# An antibody Fv against a cupin domain-containing protein from Rhodocyclales

Target sequence: MIFRHNDMHVEHKTGIHDGQGEVSLRYLIERNTHPNLRLLTWMHVAPGASVGLHHHRLETEYYLLLKGAVRVNDNGSISDMHAGDLLQTASGQGHALENIGDETADLLVFVVTHAEHPLNTRSSV

Starting Fv, with the heavy and light chains each numbered sequentially: VH: QVQLLESGGGLVQPGGSLRLSCAASGFSLDSYAMSWVRQAPGKGLEWVSGIYGSGRATYYADSVKGRFTISRDNSKNTLYLQMNSLRAEDTAVYYCARRPSVLDGNNGLHYWGQGTLVTVSS VL: QSVLTQPPSASGTPGQRVTISCSGSSSNIGDHSVSWYQQLPGTAPKLLIYKNDQRPSGVPDRFSGSKSGTSASLAISGLQSEDEADYYCSANDSSVNNTVFGGGTKLTVL

In silico complex, binder last:
Amino acid sequence: MIFRHNDMHVEHKTGIHDGQGEVSLRYLIERNTHPNLRLLTWMHVAPGASVGLHHHRLETEYYLLLKGAVRVNDNGSISDMHAGDLLQTASGQGHALENIGDETADLLVFVVTHAEHPLNTRSSV
Amino acid sequence: QVQLLESGGGLVQPGGSLRLSCAASGFSLDSYAMSWVRQAPGKGLEWVSGIYGSGRATYYADSVKGRFTISRDNSKNTLYLQMNSLRAEDTAVYYCARRPSVLDGNNGLHYWGQGTLVTVSS
Amino acid sequence: QSVLTQPPSASGTPGQRVTISCSGSSSNIGDHSVSWYQQLPGTAPKLLIYKNDQRPSGVPDRFSGSKSGTSASLAISGLQSEDEADYYCSANDSSVNNTVFGGGTKLTVL
Repeated sequence: MIFRHNDMHVEHKTGIHDGQGEVSLRYLIERNTHPNLRLLTWMHVAPGASVGLHHHRLETEYYLLLKGAVRVNDNGSISDMHAGDLLQTASGQGHALENIGDETADLLVFVVTHAEHPLNTRSSV
Repeated sequence: QVQLLESGGGLVQPGGSLRLSCAASGFSLDSYAMSWVRQAPGKGLEWVSGIYGSGRATYYADSVKGRFTISRDNSKNTLYLQMNSLRAEDTAVYYCARRPSVLDGNNGLHYWGQGTLVTVSS
Repeated sequence: QSVLTQPPSASGTPGQRVTISCSGSSSNIGDHSVSWYQQLPGTAPKLLIYKNDQRPSGVPDRFSGSKSGTSASLAISGLQSEDEADYYCSANDSSVNNTVFGGGTKLTVL
């Protein structure tokens, strides 16, 4: 089954997780349709925009940088990511992201739960 | 150790211009998000402008957008607010303030300068 | 216009507990953390509470913050005469892509 780009739900957020600026999330699959794949999104981060520090519980989140340059808080360590780099944030850890480039940063973002999670209505990106 | 010192306030006529400075010491200005916050006499606090993302992103309150410009000079460790087309309602004490990085998830303004008074009057 | 609403004044006697409310919307307090500032007469604001309920180093534990839905509260227990000040709540607001402040509350210690 092909999920068409123009049929995907897009969520526009400003200041996500107490960050700054605009972030959009394209849901490649609908939320809560798979028991262990909670999110699969294509995230766009405007220049200078950020996803604020937040922590994950009973799940692991991955950020794959596809385009651009971002600075991350990796569970207390500040590092820069370049295209092709993958950030893993395990259960009990936190992360944050800032676009330090002049163009929109593109990320593939997905969340895998360690066990089946109860359905919820909030993104944990 | 962290200190912020504003300067450049004064009396100016409506339509005039003024440039505020905020000299930073005890830290590198380019490592932190910075804000200007103002307070009109006898009134509350109003956020005016911020600079983020190593200077790549600037934001302005609607009341000042198009008239004010935030900038910084890393070689002088100084933040600026260029204020053009000044109006009577811009009369206020202007504070510069530092927050931790946006990467800290903390939006609190932990350090404030003493403020500089701008009076816009005929 | 202030998008965060605080009572313009509050009062108490030494030793009492006083609370100051801050009311907002889903675009600010609902989705974002709340900070509180104390401003003594003639001084710059001082951060009192951040991340809804955290105190910076040097802030006494008789100051506490909480958030529920689109509202926040600052509580001051064991009220002291030096607590007489103006108090401001603050949060980011995604509808204006800016930080917003409450209108302030003047606390009088009787």

All structures and effects on binding described here were predicted by computer, and none was measured.

## The heavy-chain loops

Round 1 introduced heavy Ala33Arg/Gly105Thr. Ala33, in CDR-H1, had no lasting contact with the target, while Gly105, in CDR-H3, grazed target Leu53. Predicted binding was much weaker, and the starting design remained the running best. The variant could not be placed reliably on the target. Both replacements added bulk, but this round could not separate their effects.

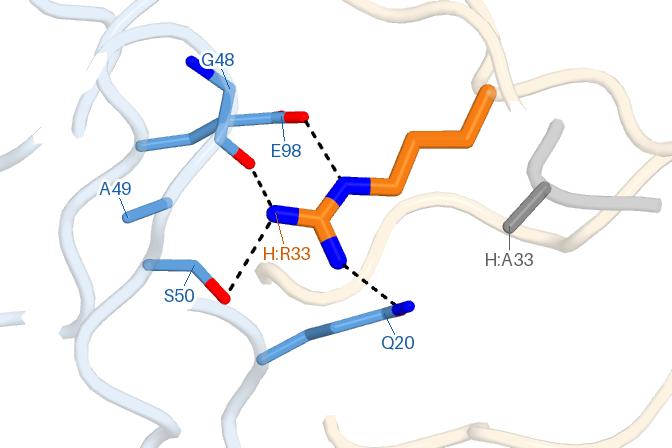
Heavy Ala33Arg near target Gln20, Ser50 and Glu98, with the old side chain gray, the new one orange and the target's residues blue. Only one of the repeated predictions is pictured each time, with dashes for its possible hydrogen bonds; only those that persist from model to model count as bonds in the text.

Round 2 tested heavy Tyr52Thr/Ala57Gly/Asp104Glu. In CDR-H2, Tyr52 had rested against target Gln20 and Ala57 against target Gly48; Asp104, in CDR-H3, had brushed target Leu53. The set was predicted to be tolerated, with no clear gain, and was not kept. All three new residues made only glancing contacts. Elsewhere, heavy Arg99 gained a hydrogen bond to target Gln20, light Asn97 bonded to the backbone of target Gly21, and light His32 settled against target Asp18, perhaps offsetting the lost packing.

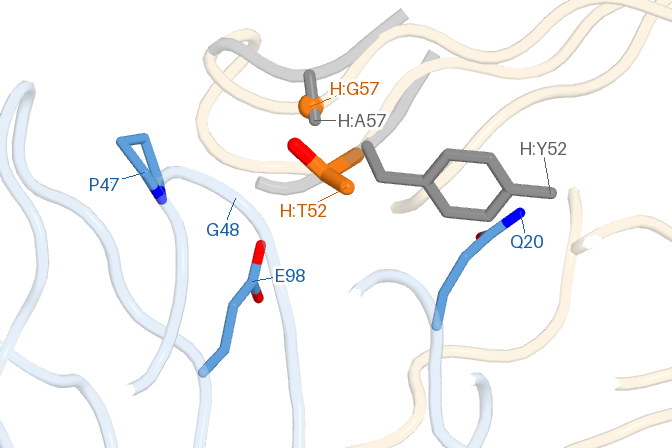
Heavy Tyr52Thr/Ala57Gly beside target Gln20, Pro47, Gly48 and Glu98.

Round 3 made a single replacement, heavy Asn106Pro, at a CDR-H3 position with no persistent target contact. It was predicted to be severely damaging and was discarded. No dependable complex emerged. Proline restricts the backbone and lacks an amide hydrogen, so it may have distorted the loop that presents the neighboring contact residues.

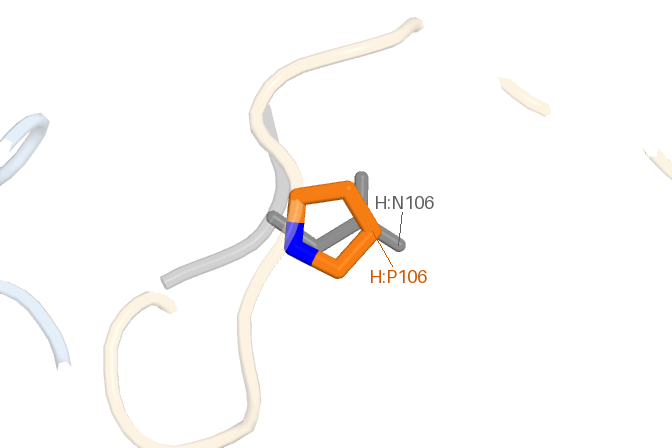
Heavy Asn106Pro, with no target residue near enough to be drawn.

## CDR-H2 and the light-chain loops

Round 4 combined heavy Tyr59Lys with light Asp31Ile/Asn97Leu. Heavy Tyr59 had lain against target Gln20 and Gly21, and light Asn97 against target Thr14, while light Asp31 had no regular partner. Predicted binding fell sharply, and the set was dropped. The variant's position on the target was uncertain. Losing the flat aromatic face of Tyr59 could have mattered, as could making two polar light-chain positions hydrophobic.

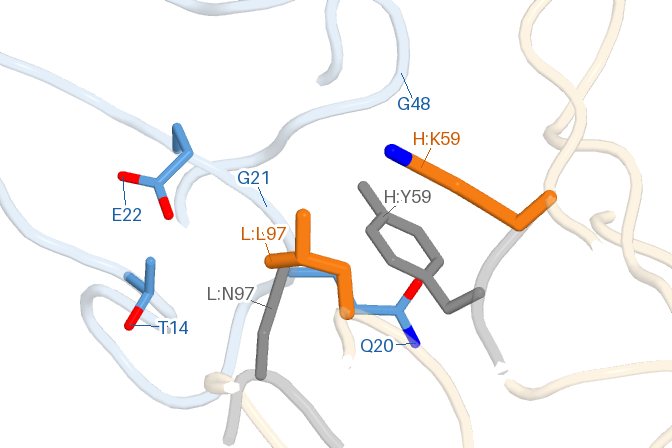
Heavy Tyr59Lys and light Asn97Leu near target Thr14, Gln20 and Gly21.

Round 5 brought together heavy Ser54Asp/Arg56Ser and light Ser94Gln. Heavy Arg56 had formed a salt bridge with target Asp102 and a hydrogen bond to the backbone of target Ile100, lying against both residues. Heavy Ser54 had grazed target Arg71, and light Ser94 had touched target Thr14. The combination was predicted to be highly damaging and was set aside. No reliable arrangement was found. Removing a positive charge and adding a negative one near target Asp102 and Glu98 was a plausible cause, though not an isolated one.

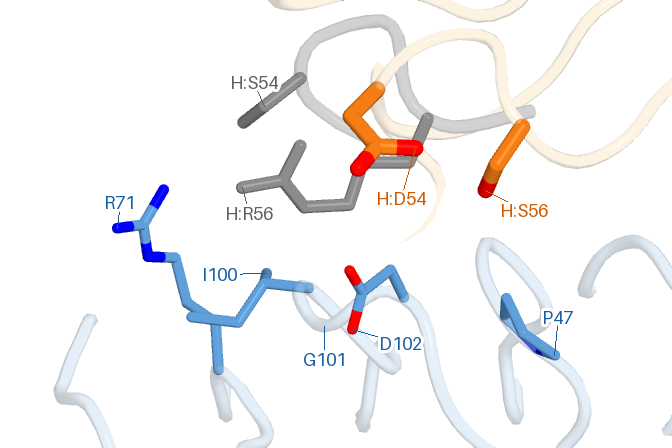
Heavy Ser54Asp/Arg56Ser near target Arg71, Ile100 and Asp102.

In round 6, heavy Tyr59Gln accompanied light Asp31Lys/Ser94Leu. As before, heavy Tyr59 had met target Gln20 and Gly21, light Ser94 had met target Thr14, and light Asp31 had no stable contact. Predicted binding was weaker, so the running best stood. The complex again could not be modelled with confidence. Each position had now featured in two losses, always alongside other replacements, which left the responsibility unclear.

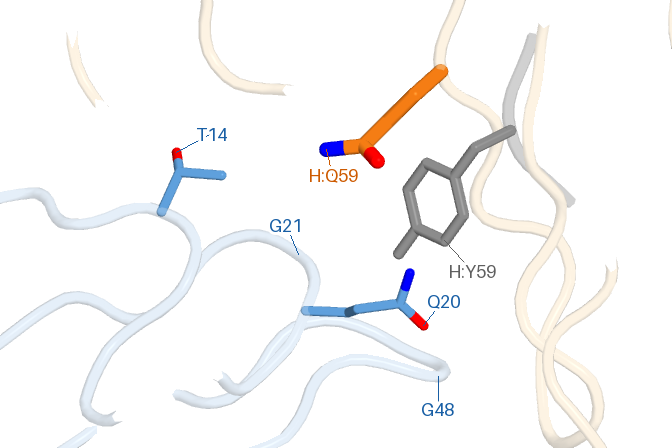
Heavy Tyr59Gln near target Thr14, Gln20, Gly21 and Gly48.

## CDR-H3 and the target's strands

Round 7 introduced heavy Val102Phe/Leu103Phe and light Ser94Asp. Heavy Val102 had sat against target Ser50 and Glu98, and light Ser94 against target Thr14. Heavy Leu103 had nestled among target Arg71, Val72, Asn73, Ile78, Ala96, Leu97 and Glu98, with its backbone hydrogen-bonded to Asn73. Much weaker binding was predicted, and the variant was rejected. It had no well-defined placement. Two adjacent aromatic rings may have been too much for a surface fitted by smaller, branched side chains.

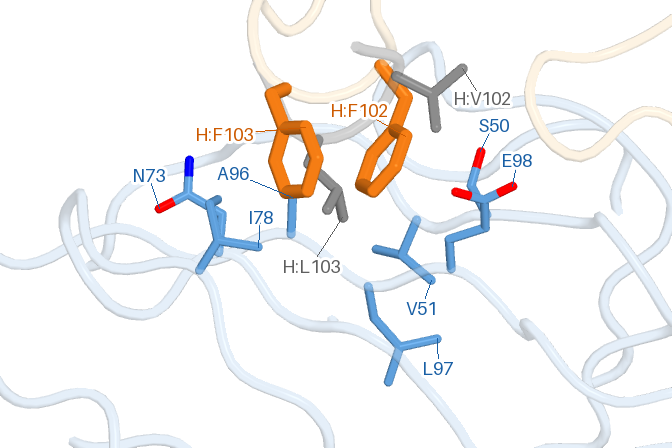
Heavy Val102Phe/Leu103Phe near target Ser50, Asn73, Ile78, Ala96 and Glu98.

Round 8 tested heavy Ser54Asn/Arg56Tyr/Leu103Asp. The old residues had supplied, respectively, a faint contact with target Arg71, the salt bridge to target Asp102 and the broad packing around target Ala96. The predicted damage was large, and nothing was retained. The model gave no trustworthy complex. Tyrosine could not form the salt bridge, and aspartate would have put a charge on a partly hydrophobic patch beside target Glu98; either might have been costly.

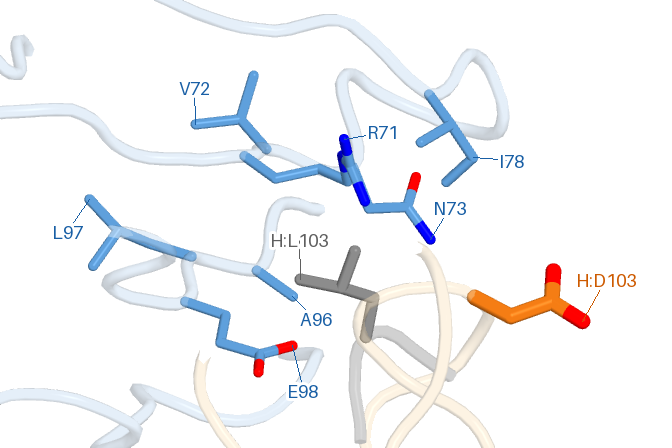
Heavy Leu103Asp among target Arg71, Asn73, Ile78, Ala96 and Glu98.

Round 9 changed only the glycine that skimmed target Leu53, through heavy Gly105Leu. Predicted binding became far weaker, leaving the starting design in place. No convincing bound position was obtained. Together with the threonine in round 1, this suggested that the loop needed glycine's small size or its backbone freedom.

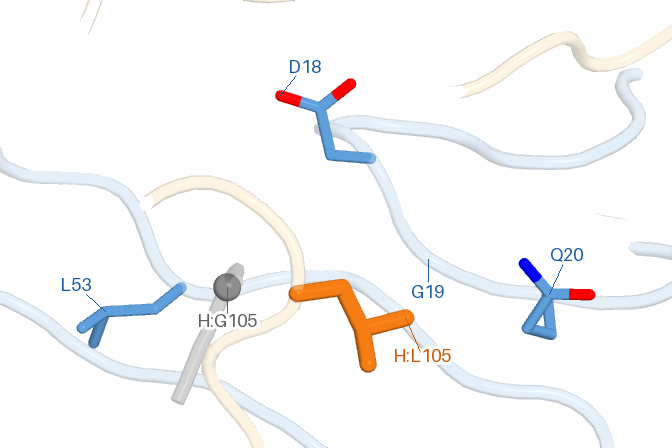
Heavy Gly105Leu near target Asp18, Gly19, Gln20 and Leu53.

Round 10 joined heavy Asp104Phe/Leu109Phe to light Asn92Gln. Heavy Asp104 had only brushed target Leu53, heavy Leu109 had no sustained contact, and light Asn92 had grazed target Asp18 and Gly19. The set was predicted to be advantageous and became the running best. Heavy Phe104 lay against target Ile78, and light Gln92 hydrogen-bonded to the backbone of target Gly19. Heavy Phe109 still had no steady partner, and light His32 lost its hydrogen bond to target Asp18. Added hydrophobic contact and glutamine's longer reach may both have helped.

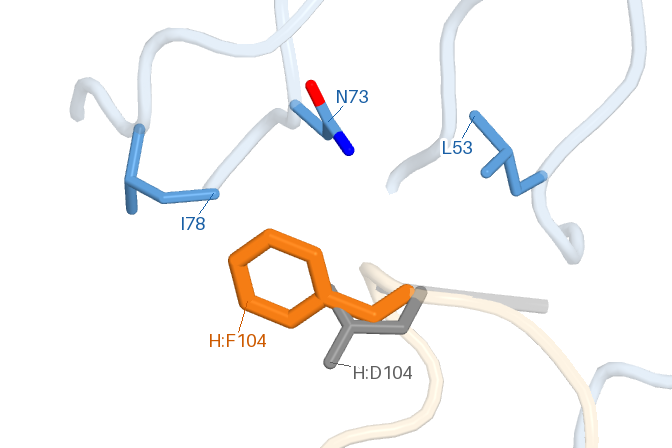
Heavy Asp104Phe near target Leu53, Asn73 and Ile78.

## Around CDR-H1 and the center of the interface

Round 11 applied heavy Ala33Arg/Ser54Arg to the new running best, in which Ala33 had no consistent contact and Ser54 skimmed target Ile100. Predicted binding was stronger, and both were carried forward. Arg54 leaned on target Ile100, while Arg33 made no steady contact. Heavy Asn107 and light His32 gained hydrogen bonds to target Asp18, and heavy Tyr59 came against target Gln20, although heavy Tyr52 lost a hydrogen bond to that residue. Extra positive charge may have suited the target's acidic residues. The acceptance of Arg33 also pointed to Gly105Thr as the likelier problem in round 1, though the background differed.

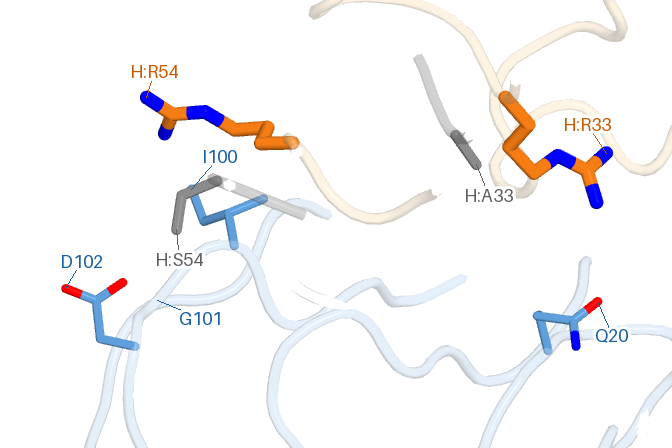
Heavy Ala33Arg/Ser54Arg near target Gln20, Ile100 and Asp102.

Round 12 tested heavy Val102Ile/Leu103Phe. Val102 had contacted target Gly19, Ser50 and Glu98, and Leu103 had occupied its patch around target Ile78 and Ala96. The pair was predicted to be very damaging and was not kept. Phe103 retained the leucine's partners and backbone hydrogen bond, but Ile102 lost target Glu98. Heavy Phe104 also left target Ile78 and light His32 lost packing against target Asp18, among other shifts. The larger side chains may have displaced their neighbors.

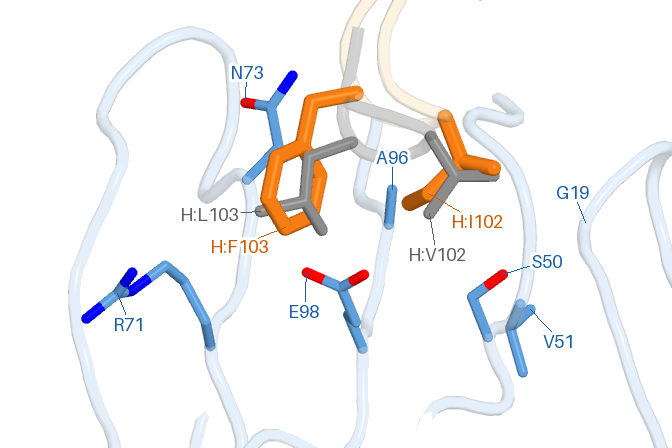
Heavy Val102Ile/Leu103Phe near target Gly19, Ser50, Asn73, Ala96 and Glu98.

Round 13 made the lone replacement heavy Leu29Glu, at a CDR-H1 position without a lasting target contact. Stronger binding was predicted, and the variant became the running best. Glu29 made no steady contact either, and heavy Arg54 lost its packing against target Ile100. The contacts did not explain the gain.

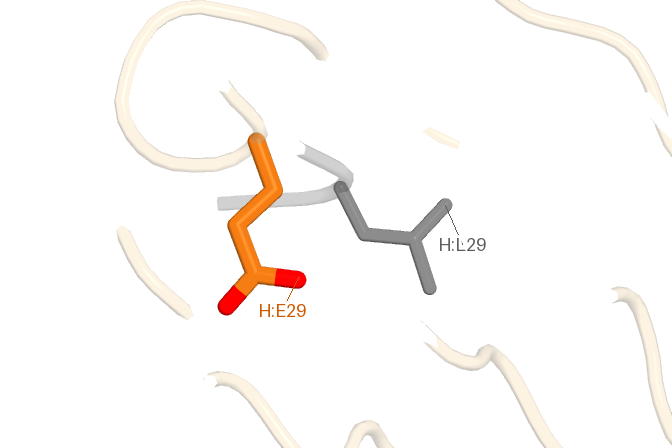
Heavy Leu29Glu, with no target residue close enough to appear.

## The surface around target Glu98

Round 14 introduced heavy Val102His/Leu103Lys/Asn107Arg. Val102 and Leu103 had both pressed against target Glu98 and the surrounding strands, while Asn107 had hydrogen-bonded to the side chain and backbone of target Asp18. Predicted binding dropped steeply, and the set was discarded. The variant could not be positioned with confidence. Basic residues near acidic ones were apparently no substitute for close nonpolar packing and short-range hydrogen bonds.

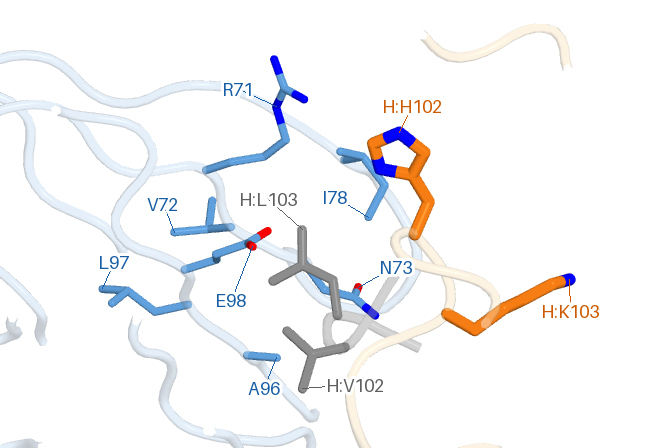
Heavy Val102His/Leu103Lys, laid onto the earlier design's pose, near target Arg71, Ile78, Ala96 and Glu98.

Round 15 tested heavy Leu103His alone, replacing the leucine seated between target Arg71, Ile78, Ala96 and Glu98. It was predicted to be strongly damaging, and leucine stayed. Histidine kept most of the contacts and added hydrogen bonds to target Glu98 and the backbone of target Asn73, but both it and heavy Val102 lost packing against Glu98. Since phenylalanine, aspartate and lysine had also appeared only in losing variants, the site probably favored leucine's shape as well as its nonpolar character.

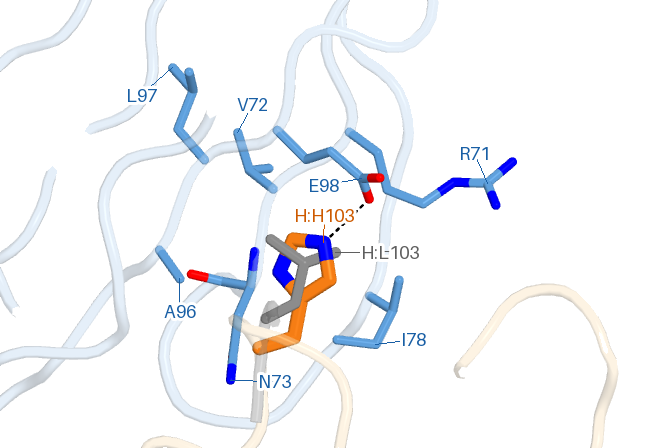
Heavy Leu103His among target Arg71, Asn73, Ile78, Ala96 and Glu98.

Round 16 combined heavy Arg54Tyr/Phe104Leu with light Ser94Thr. Heavy Arg54 had by then only grazed target Ile100, heavy Phe104 had rested on target Ile78, and light Ser94 had touched target Thr14. The combination was predicted to be advantageous and was adopted. Heavy Tyr54 lay against target Glu98 and Ile100 and hydrogen-bonded to target Arg71. Heavy Leu104 merely brushed target Leu53, and light Thr94 kept the contact with target Thr14. Tyrosine's ring and hydroxyl offered a plausible explanation, though its contribution was not isolated.

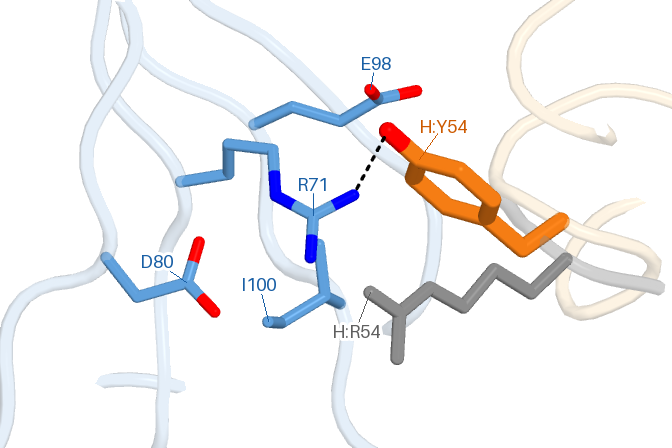
Heavy Arg54Tyr near target Arg71, Glu98 and Ile100.

## The complex as a whole

The round 16 variant was the best overall, with a confidently modelled interface and much stronger predicted binding than the start. It carried heavy Leu29Glu/Ala33Arg/Ser54Tyr/Asp104Leu/Leu109Phe and light Asn92Gln/Ser94Thr.

Final sequence: VH: QVQLLESGGGLVQPGGSLRLSCAASGFSEDSYRMSWVRQAPGKGLEWVSGIYGYGRATYYADSVKGRFTISRDNSKNTLYLQMNSLRAEDTAVYYCARRPSVLLGNNGFHYWGQGTLVTVSS VL: QSVLTQPPSASGTPGQRVTISCSGSSSNIGDHSVSWYQQLPGTAPKLLIYKNDQRPSGVPDRFSGSKSGTSASLAISGLQSEDEADYYCSAQDTSVNNTVFGGGTKLTVL

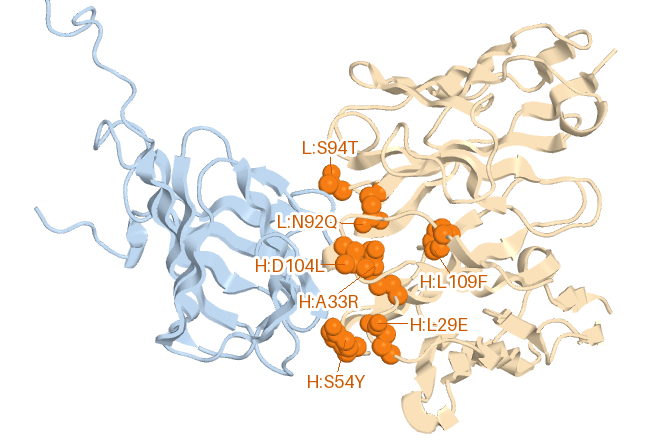
The final complex, with the target pale blue, the binder pale orange and side chains that differ from the start as orange spheres.

The predictions favor a compact aliphatic center: heavy Leu103 on the target strands around Ile78 and Ala96, with heavy Val102 against target Ser50 and Glu98. In CDR-H2, they favor heavy Arg56 paired with target Asp102 and heavy Tyr54 spanning target Arg71, Glu98 and Ile100. Target Asp18 is met by hydrogen-bonding groups from heavy Asn107 and light His32 and Ser33, and target Thr14 by a small hydroxyl-bearing residue at light 94. Most of these preferences rest on grouped replacements or retained contacts. Heavy 52, 57 and 104 appear more permissive.

The clearest things to avoid, each predicted to be damaging alone, are histidine at heavy 103, leucine in place of heavy Gly105 and proline at heavy 106. More tentatively, the predictions disfavor larger or charged residues at heavy 102 and 103, and the loss of heavy Arg56.